# Nanobody substitutions against a HicA family toxin

The target is a bacterial addiction module toxin of the HicA family, possibly a single domain of it.

Target sequence: MKFRQVIEILNEYNITFLRNGKGSHKIYEGTHSGRTWMVVLSYDQLGDDAPKGTLDSIKRQSGIPKRRFRQ

Starting nanobody, numbered sequentially along the chain: QVQLQESGGGLVQAGGSLRLTCALSERTSSIKGMGWFRQPPGKEREFVASLNLNSGRTHYTDSVKGRFTISRDNAENTLYLQMNSLKTEDTAVYYCAADKIIFGFRDKEIEYWGQGTQVTVSS

Co-folded model of the target and the binder:
């Protein structure tokens, strides 16, 4: 799954770019399901592949149902 | 197909102001982010400002904070960049950009781009 696709899913759940962090880190934040979520992404290009471990961490940080990331 | 058309560029003296306009030919529900980039002479294209079309949240590169304002008019599908207190280092071709995502500072793989409008700031 590409980081562009990950971000499309995050934006669908109102989790959007907030600010840059250290290095290639990008901070995403938003509210859904009555809670505020913060997701840290680390990518250089939107076309980069998200490694499985990174994707698993994004699923936990975002509070998004895991099934959404299989599409 | 989404098309972007910039206007409002030109020649201005340092300390002056310009307002750039970007007309979006059609807005689908999928466009969530818009913004401005610029390419100074002999340099890479760089981020200037972005707008989350849903929340209205804005982001600016440090060198333009307090001088530039990004805004939009929903009724006319139009994005603006008000540029005040212009400096010679603001000289560049300015590009309008749009995407299905709300893109950040370092995202350069944006889906839709305008043709660019030249801004030249003379001393």
């Amino acid at each position: 799954m590409k980081f562009r696709q990950v971000i499309e899913i995050l934006n669908e759940y109102n989790i959007t770019f907030l600010r840059n962090g250290k290095g290639s880190h990008k901070i995403y934040e938003g509210t859904h399901s009555g809670r505020t979520w913060m997701v840290v992404l680390s990518y250089d290009q939107l076309g980069d592949d998200a490694p499985k471990g990174t994707l698993d961490s994004i699923k936990r940080q975002s509070g998004i149902p895991k099934r959404r990331f299989r599409q | 197909q989404v098309q972007l058309q910039e206007s409002g560029g030109g020649l201005v003296q340092a300390g002056g102001s310009l307002r750039l306009t970007c007309a979006l030919s059609e807005r689908t529900s999928s466009i969530k982010g818009m913004g401005w980039f610029r390419q100074p002479p002999g340099k890479e294209r760089e981020f200037v400002a972005s707008l989350n079309l849903n929340s209205g949240r804005t982001h600016y590169t440090d060198s333009v904070k307090g001088r530039f304002t990004i805004s939009r008019d929903n009724a006319e599908n139009t994005l603006y960049l008000q540029m005040n207190s212009l400096k010679t280092e603001d000289t560049a071709v300015y590009y309008c950009a749009a995407d299905k995502i709300i893109f950040g500072f370092r995202d350069k793989e944006i889906e839709y781009w305008g043709q660019g409008t030249q801004v030249t700031v003379s001393s």

All structures and binding changes here are computational predictions, not measurements.

## 1. R57Q/D99I

With R57Q/D99I introduced, predicted affinity for the target falls. Binder R57, in CDR2, only grazes the target's T16–L18 strand, while binder D99, in CDR3, forms a salt bridge with target R4. The mutant has no reliable pose. Isoleucine cannot pair with arginine, which may explain the loss, but neither substitution is tested alone.

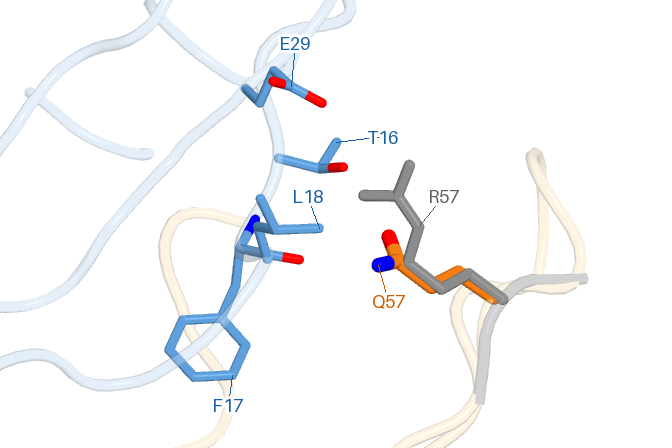
R57Q overlaid on the earlier pose near target T16, F17 and L18, with the old side chain gray, the new one orange and target residues blue. The close-ups each come from a single predicted structure, whose polar contacts are dashed; only those that persist from model to model count as bonds in the text.

## 2. D99L/F105W

When D99L/F105W is modeled, the complex is destabilized, and its arrangement becomes uncertain. Leucine again removes the charge facing target R4, and tryptophan enlarges a CDR3 ring that rests against target N20. Either could be responsible.

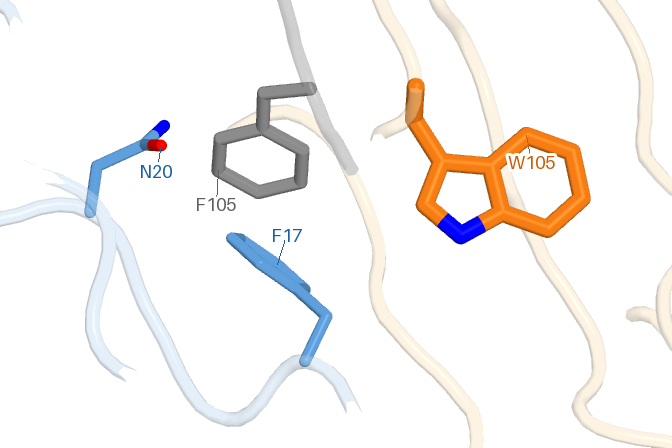
F105W overlaid on the earlier pose, with target F17 and N20.

## 3. R57Y/G104V

The predicted interaction between the target and the R57Y/G104V mutant suffers. Both original residues lightly brush target F17. A ring at binder position 57 and a branched side chain at 104, in CDR3, yield no dependable pose, and the original contacts are too slight to explain why.

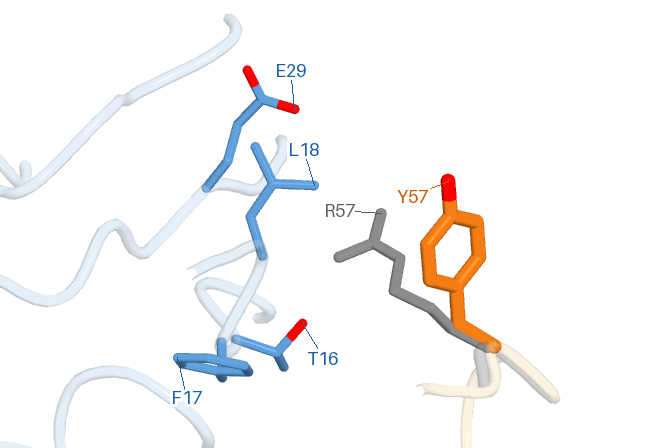
R57Y overlaid on the earlier pose beside target T16, F17 and L18.

## 4. I101R

With I101R introduced, computed affinity drops. Binder I101, in CDR3, lies against target I7 and E8 on a helix and L46 on a loop. The mutant cannot be placed with confidence, plausibly because a long, charged side chain suits this partly hydrophobic patch poorly.

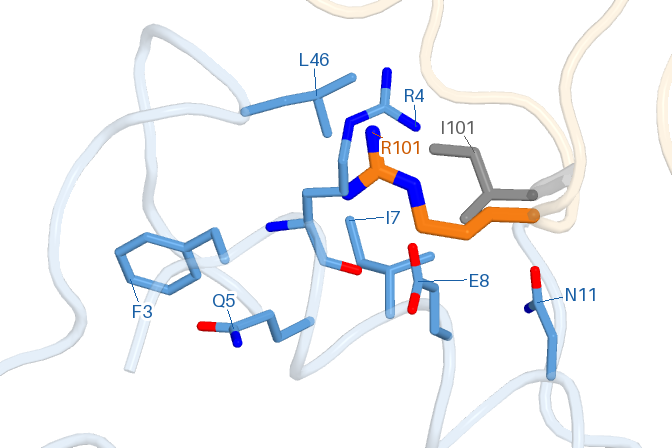
I101R overlaid on the earlier pose among target R4, I7, E8 and L46.

## 5. D99P/F105W

Modeling D99P/F105W gives a less stable complex, with no trustworthy pose. Proline gives up the salt bridge to target R4 and restricts the backbone, while tryptophan again replaces the ring beside target N20. All three replacements of binder D99 fare worse, suggesting that the acid matters, although each comes with another substitution.

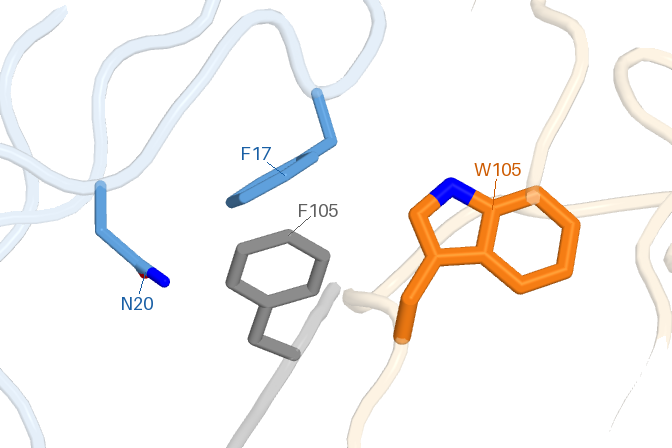
F105W with target F17 and N20.

## 6. F103N

The modeled interaction suffers with F103N. Binder F103, in CDR3, has no consistent target contact in the starting design, yet the asparagine mutant loses a well-defined pose. The contacts do not account for this.

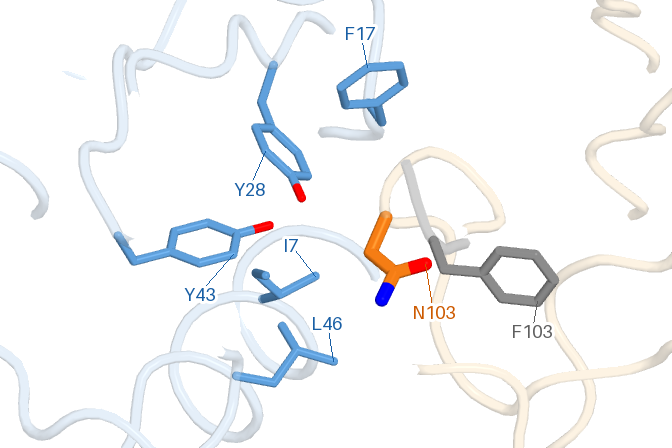
F103N with target I7, F17, Y28, Y43 and L46.

## 7. K32Y

With K32Y introduced, predicted affinity declines. Binder K32, in CDR1, only skims target N11. Exchanging its flexible, charged chain for a ring leaves the docking uncertain, for no reason evident from that contact. The starting design remains the running best.

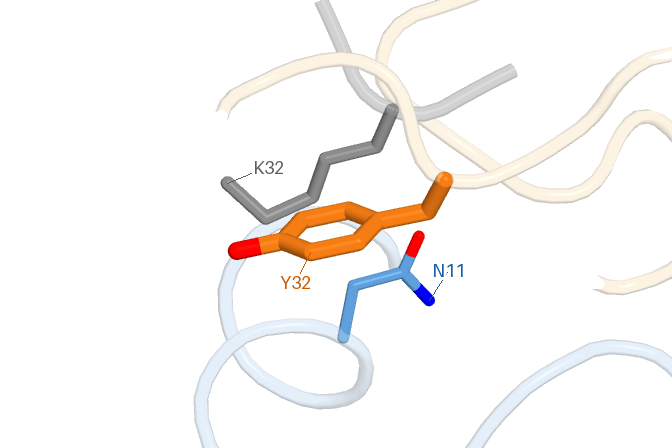
K32Y beside target N11.

## 8. G104D

When G104D is modeled, the complex is greatly stabilized. Where glycine only brushes target F17, aspartate lies against F17 and K26, hydrogen-bonds to N20 and forms a salt bridge with K26. Placing a short acid next to that lysine probably anchors CDR3 to the target's strands.

The rest of the interface adjusts too. Binder N52 gains a hydrogen bond to target T16, binder R57 meets target L18, and binder I101 reaches target R4, while binder I101 and D107 leave target L46. This mutant becomes the running best.

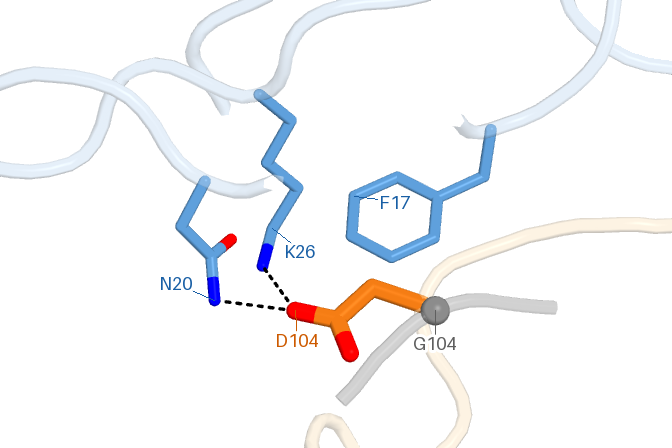
G104D with target F17, N20 and K26.

## 9. D104E/E109N

The predicted interaction with the D104E/E109N mutant suffers badly. Glutamate keeps the contacts of binder D104, including the salt bridge. At position 109 in CDR3, asparagine stays against target Q45 and L46 and adds a hydrogen bond to the target D44 backbone, but the binder's backbone bond to target R4 disappears.

Nearby, binder D107 loses its bonds to target K26 and Y43. Binder R106 and K108 pair with target D44, though R106 also approaches the like-charged K26. The longer acid, the lost charge at 109, or both may be unsettling the loop.

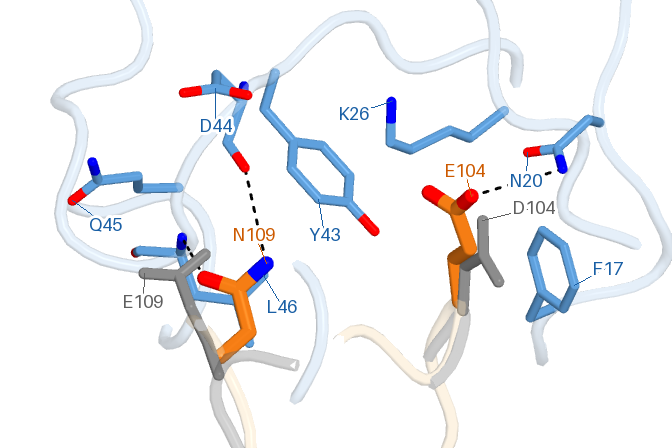
D104E/E109N with target F17, N20, K26, D44, Q45 and L46.

## 10. D104R

With D104R introduced, predicted affinity falls sharply and no reliable pose remains. A bulky positive group replaces the acid paired with target K26, so repulsion and crowding are likely causes.

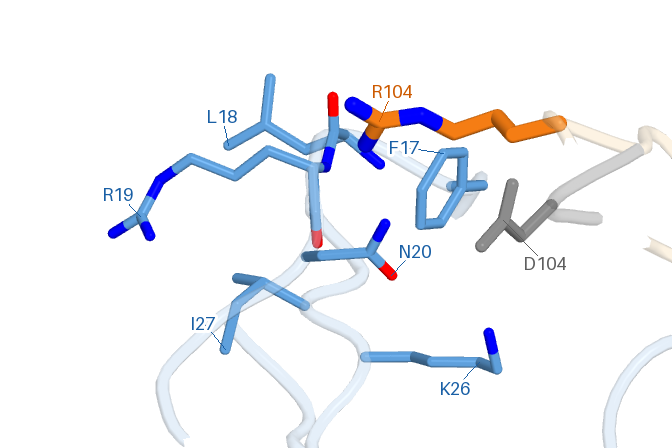
D104R overlaid on the earlier pose near target F17, N20 and K26.

## 11. R106H

When R106H is modeled, the complex is destabilized. Binder R106, in CDR3, grazes target N20, and histidine instead grazes target D44. The cost may be indirect: binder D107 loses its bonds to target K26 and Y43, and binder E109 its bond to the target L46 backbone, although binder D104 picks up Y43.

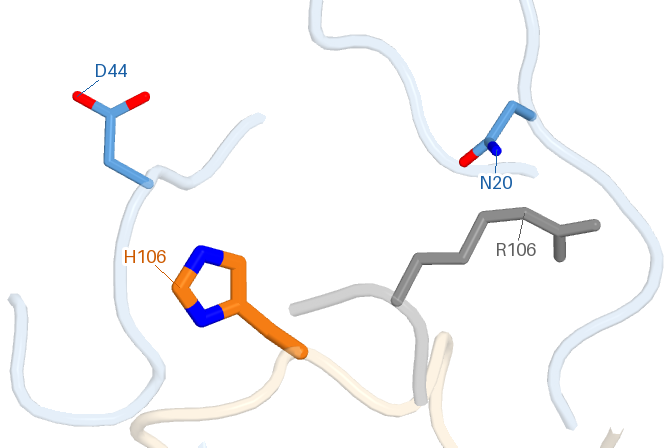
R106H with target N20 and D44.

## 12. D104S/E109Y

The computed interaction is much poorer for D104S/E109Y, whose pose is unresolved. Serine cannot form a salt bridge with target K26, and tyrosine puts a large ring where glutamate bonds to the target L46 backbone. Both acids go at once, so their contributions cannot be separated.

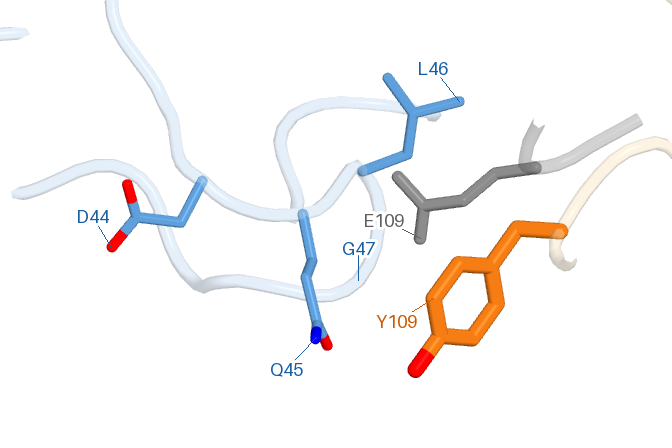
E109Y overlaid on the earlier pose beside target D44, Q45, L46 and G47.

## 13. F103S/E109D

With F103S/E109D introduced, predicted affinity rises. Binder F103 lies against target I7 and L46 in the running best, and serine retains only I7. Aspartate at 109 preserves the backbone bond to target R4 and the hydrogen bond to the target L46 backbone, with less contact at Q45.

Binder D104 takes over the bond to target Y43 from binder D107, which also loses target K26, and binder R106 approaches that lysine. Smaller side chains may let CDR3 settle better, but neither substitution can claim the gain alone. Both join G104D in the running best.

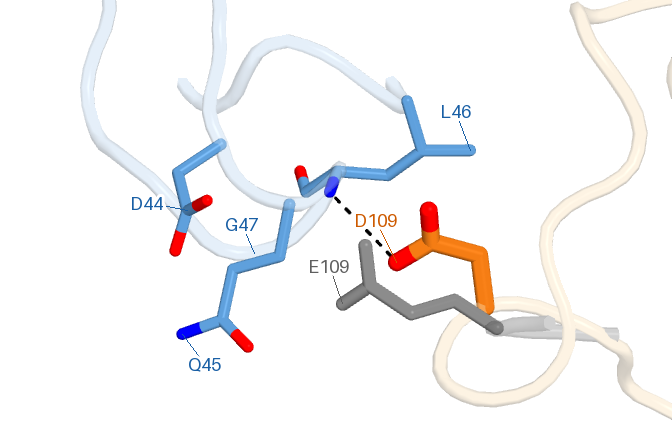
E109D beside target D44, Q45, L46 and G47.

## 14. R57M/I101E

Modeling R57M/I101E strongly destabilizes the complex and leaves no credible pose. Binder R57 now hydrogen-bonds to target T16 and the F17 backbone, which methionine's side chain cannot be expected to reproduce. Glutamate at 101 brings a charge to target I7 and E8. As with I101R, a charged residue may suit this patch poorly, though here it is not isolated.

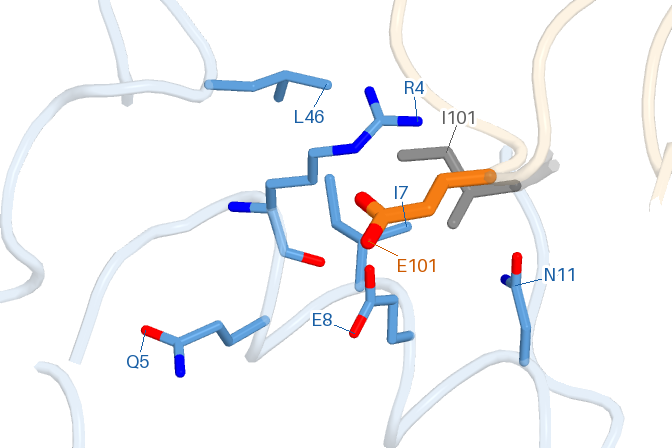
I101E overlaid on the earlier pose among target R4, I7, E8 and L46.

## 15. D109V

The predicted interaction suffers greatly with D109V. Valine still touches target L46, but the hydrogen bonds to target R4 and the L46 backbone vanish. Binder K108 also loses its bond to the target D44 backbone, and binder N52 and R57 lose theirs to target T16. Hydrophobic contact at 109 apparently cannot replace the acid's polar network.

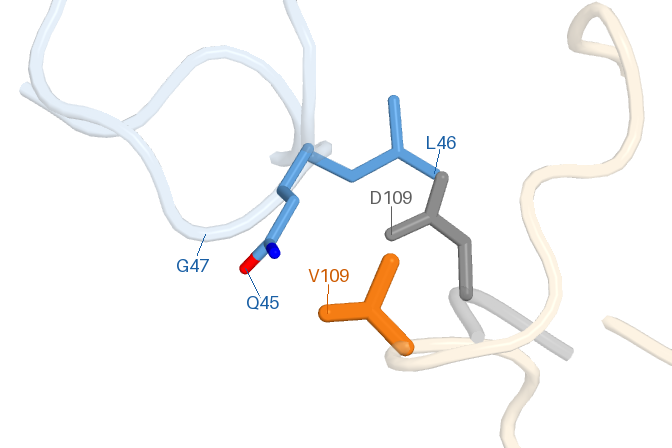
D109V beside target Q45, L46 and G47.

## 16. G33E/I102V

With G33E/I102V introduced, computed affinity increases. Binder position 33, in CDR1, has no consistent target contact before or after. Valine at 102, in CDR3, keeps isoleucine's backbone hydrogen bond to target N11 and its contact with T16. Binder N52 loses its bond to target T16 and binder R57 leaves target L18, so the contacts do not explain the gain. Both substitutions enter the running best.

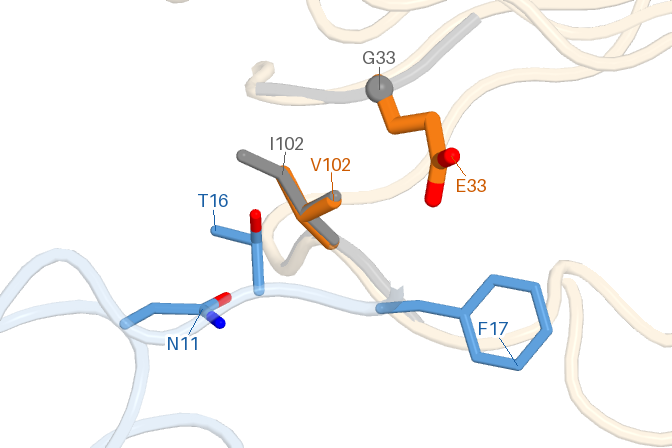
G33E/I102V with target N11, T16 and F17.

## 17. D104K

When D104K is modeled, the complex is weakened. Lysine stays against target F17 and K26 and hydrogen-bonds to N20, but forfeits the salt bridge with K26 and the bonds to Y28 and Y43. Binder K108 and D109 slip from target Q45, and D109 loses its bond to the target L46 backbone. As with arginine, a positive charge seems mismatched beside K26.

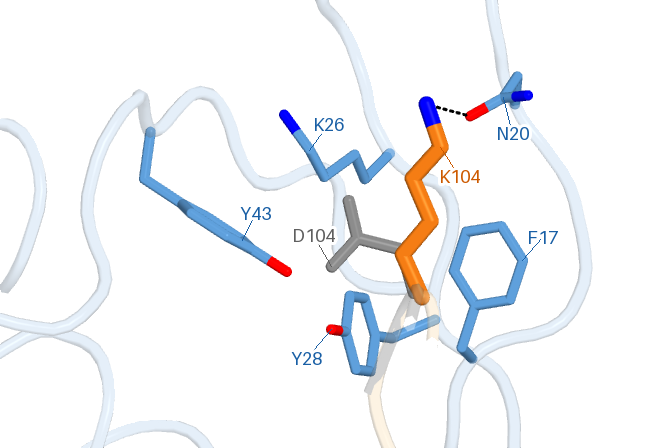
D104K with target F17, N20, K26, Y28 and Y43.

## 18. I101V/S103Y

The predicted interaction is essentially unaffected by I101V/S103Y. The shorter valine keeps target I7 and E8 but no longer reaches R4, while tyrosine adds target L46 to serine's contact with I7. The changes may offset each other, or each may matter little. Neither is carried forward.

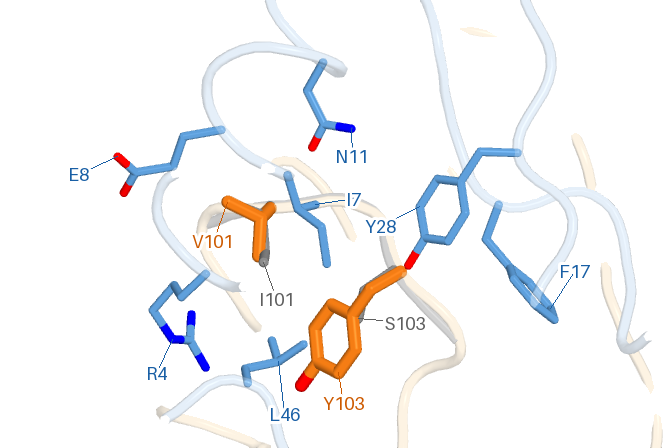
I101V/S103Y with target R4, I7, E8 and L46.

## 19. H59F/K108H

With H59F/K108H introduced, predicted affinity holds roughly steady. Phenylalanine at 59, in CDR2, lies against target F17 and L18 but lacks histidine's hydrogen bond to the L18 backbone. Histidine at 108 keeps contact with target Q45 and the bond to the D44 backbone, without lysine's salt bridge to D44.

Binder R57 also loses its bond to target T16, and binder E111 its salt bridge with target R4. Added ring contact may compensate for these losses. The running best is unchanged.

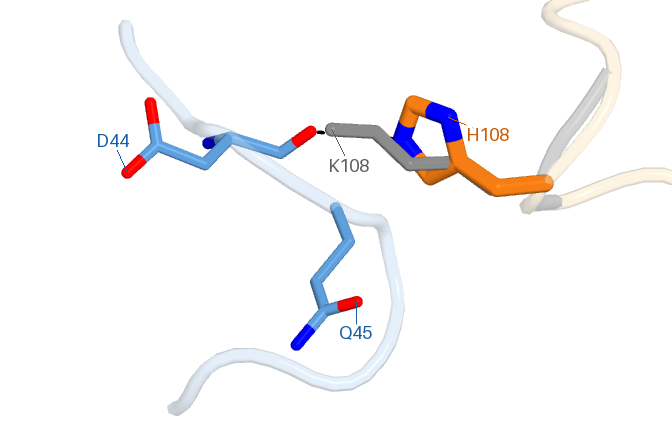
K108H with target D44 and Q45.

## What the predictions favor

The overall best is mutant 16, carrying G33E/I102V/F103S/G104D/E109D. It has a confidently modeled interface and is predicted to bind far better than the starting design.

Final sequence: QVQLQESGGGLVQAGGSLRLTCALSERTSSIKEMGWFRQPPGKEREFVASLNLNSGRTHYTDSVKGRFTISRDNAENTLYLQMNSLKTEDTAVYYCAADKIVSDFRDKDIEYWGQGTQVTVSS

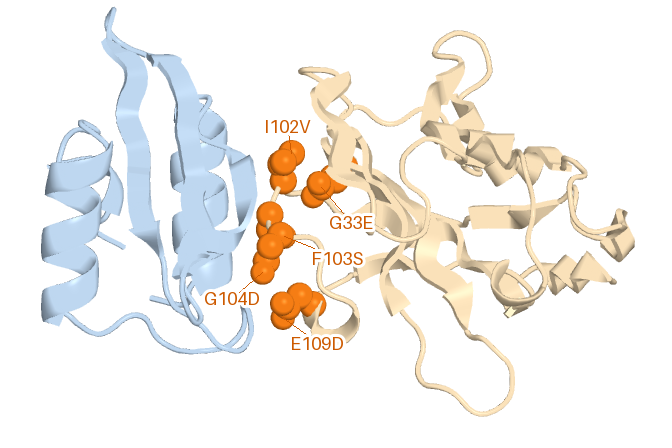
The final complex, with the target pale blue, the binder pale orange and side chains that differ from the start as orange spheres.

The predictions most clearly favor aspartate at binder position 104, pairing with target K26 and contacting F17, Y28 and Y43. They also favor an acid at 109, against the target's Q45–L46 loop, and keeping D99, which joins binder E111 in pairing with target R4.

Binder position 101 suits an aliphatic side chain against target I7 and E8, and 102 a branched hydrophobic one beside target N11 and T16. In CDR2, R57 supplies hydrogen bonds to the target's T16–L18 strand, and a ring at 59 covers target F17. Positions 103 and 108 look more flexible, although F103N fares worse in the starting design.

The modeled results argue against positive charge at 104, charged residues at 101, valine at 109, and the K32Y and R106H substitutions.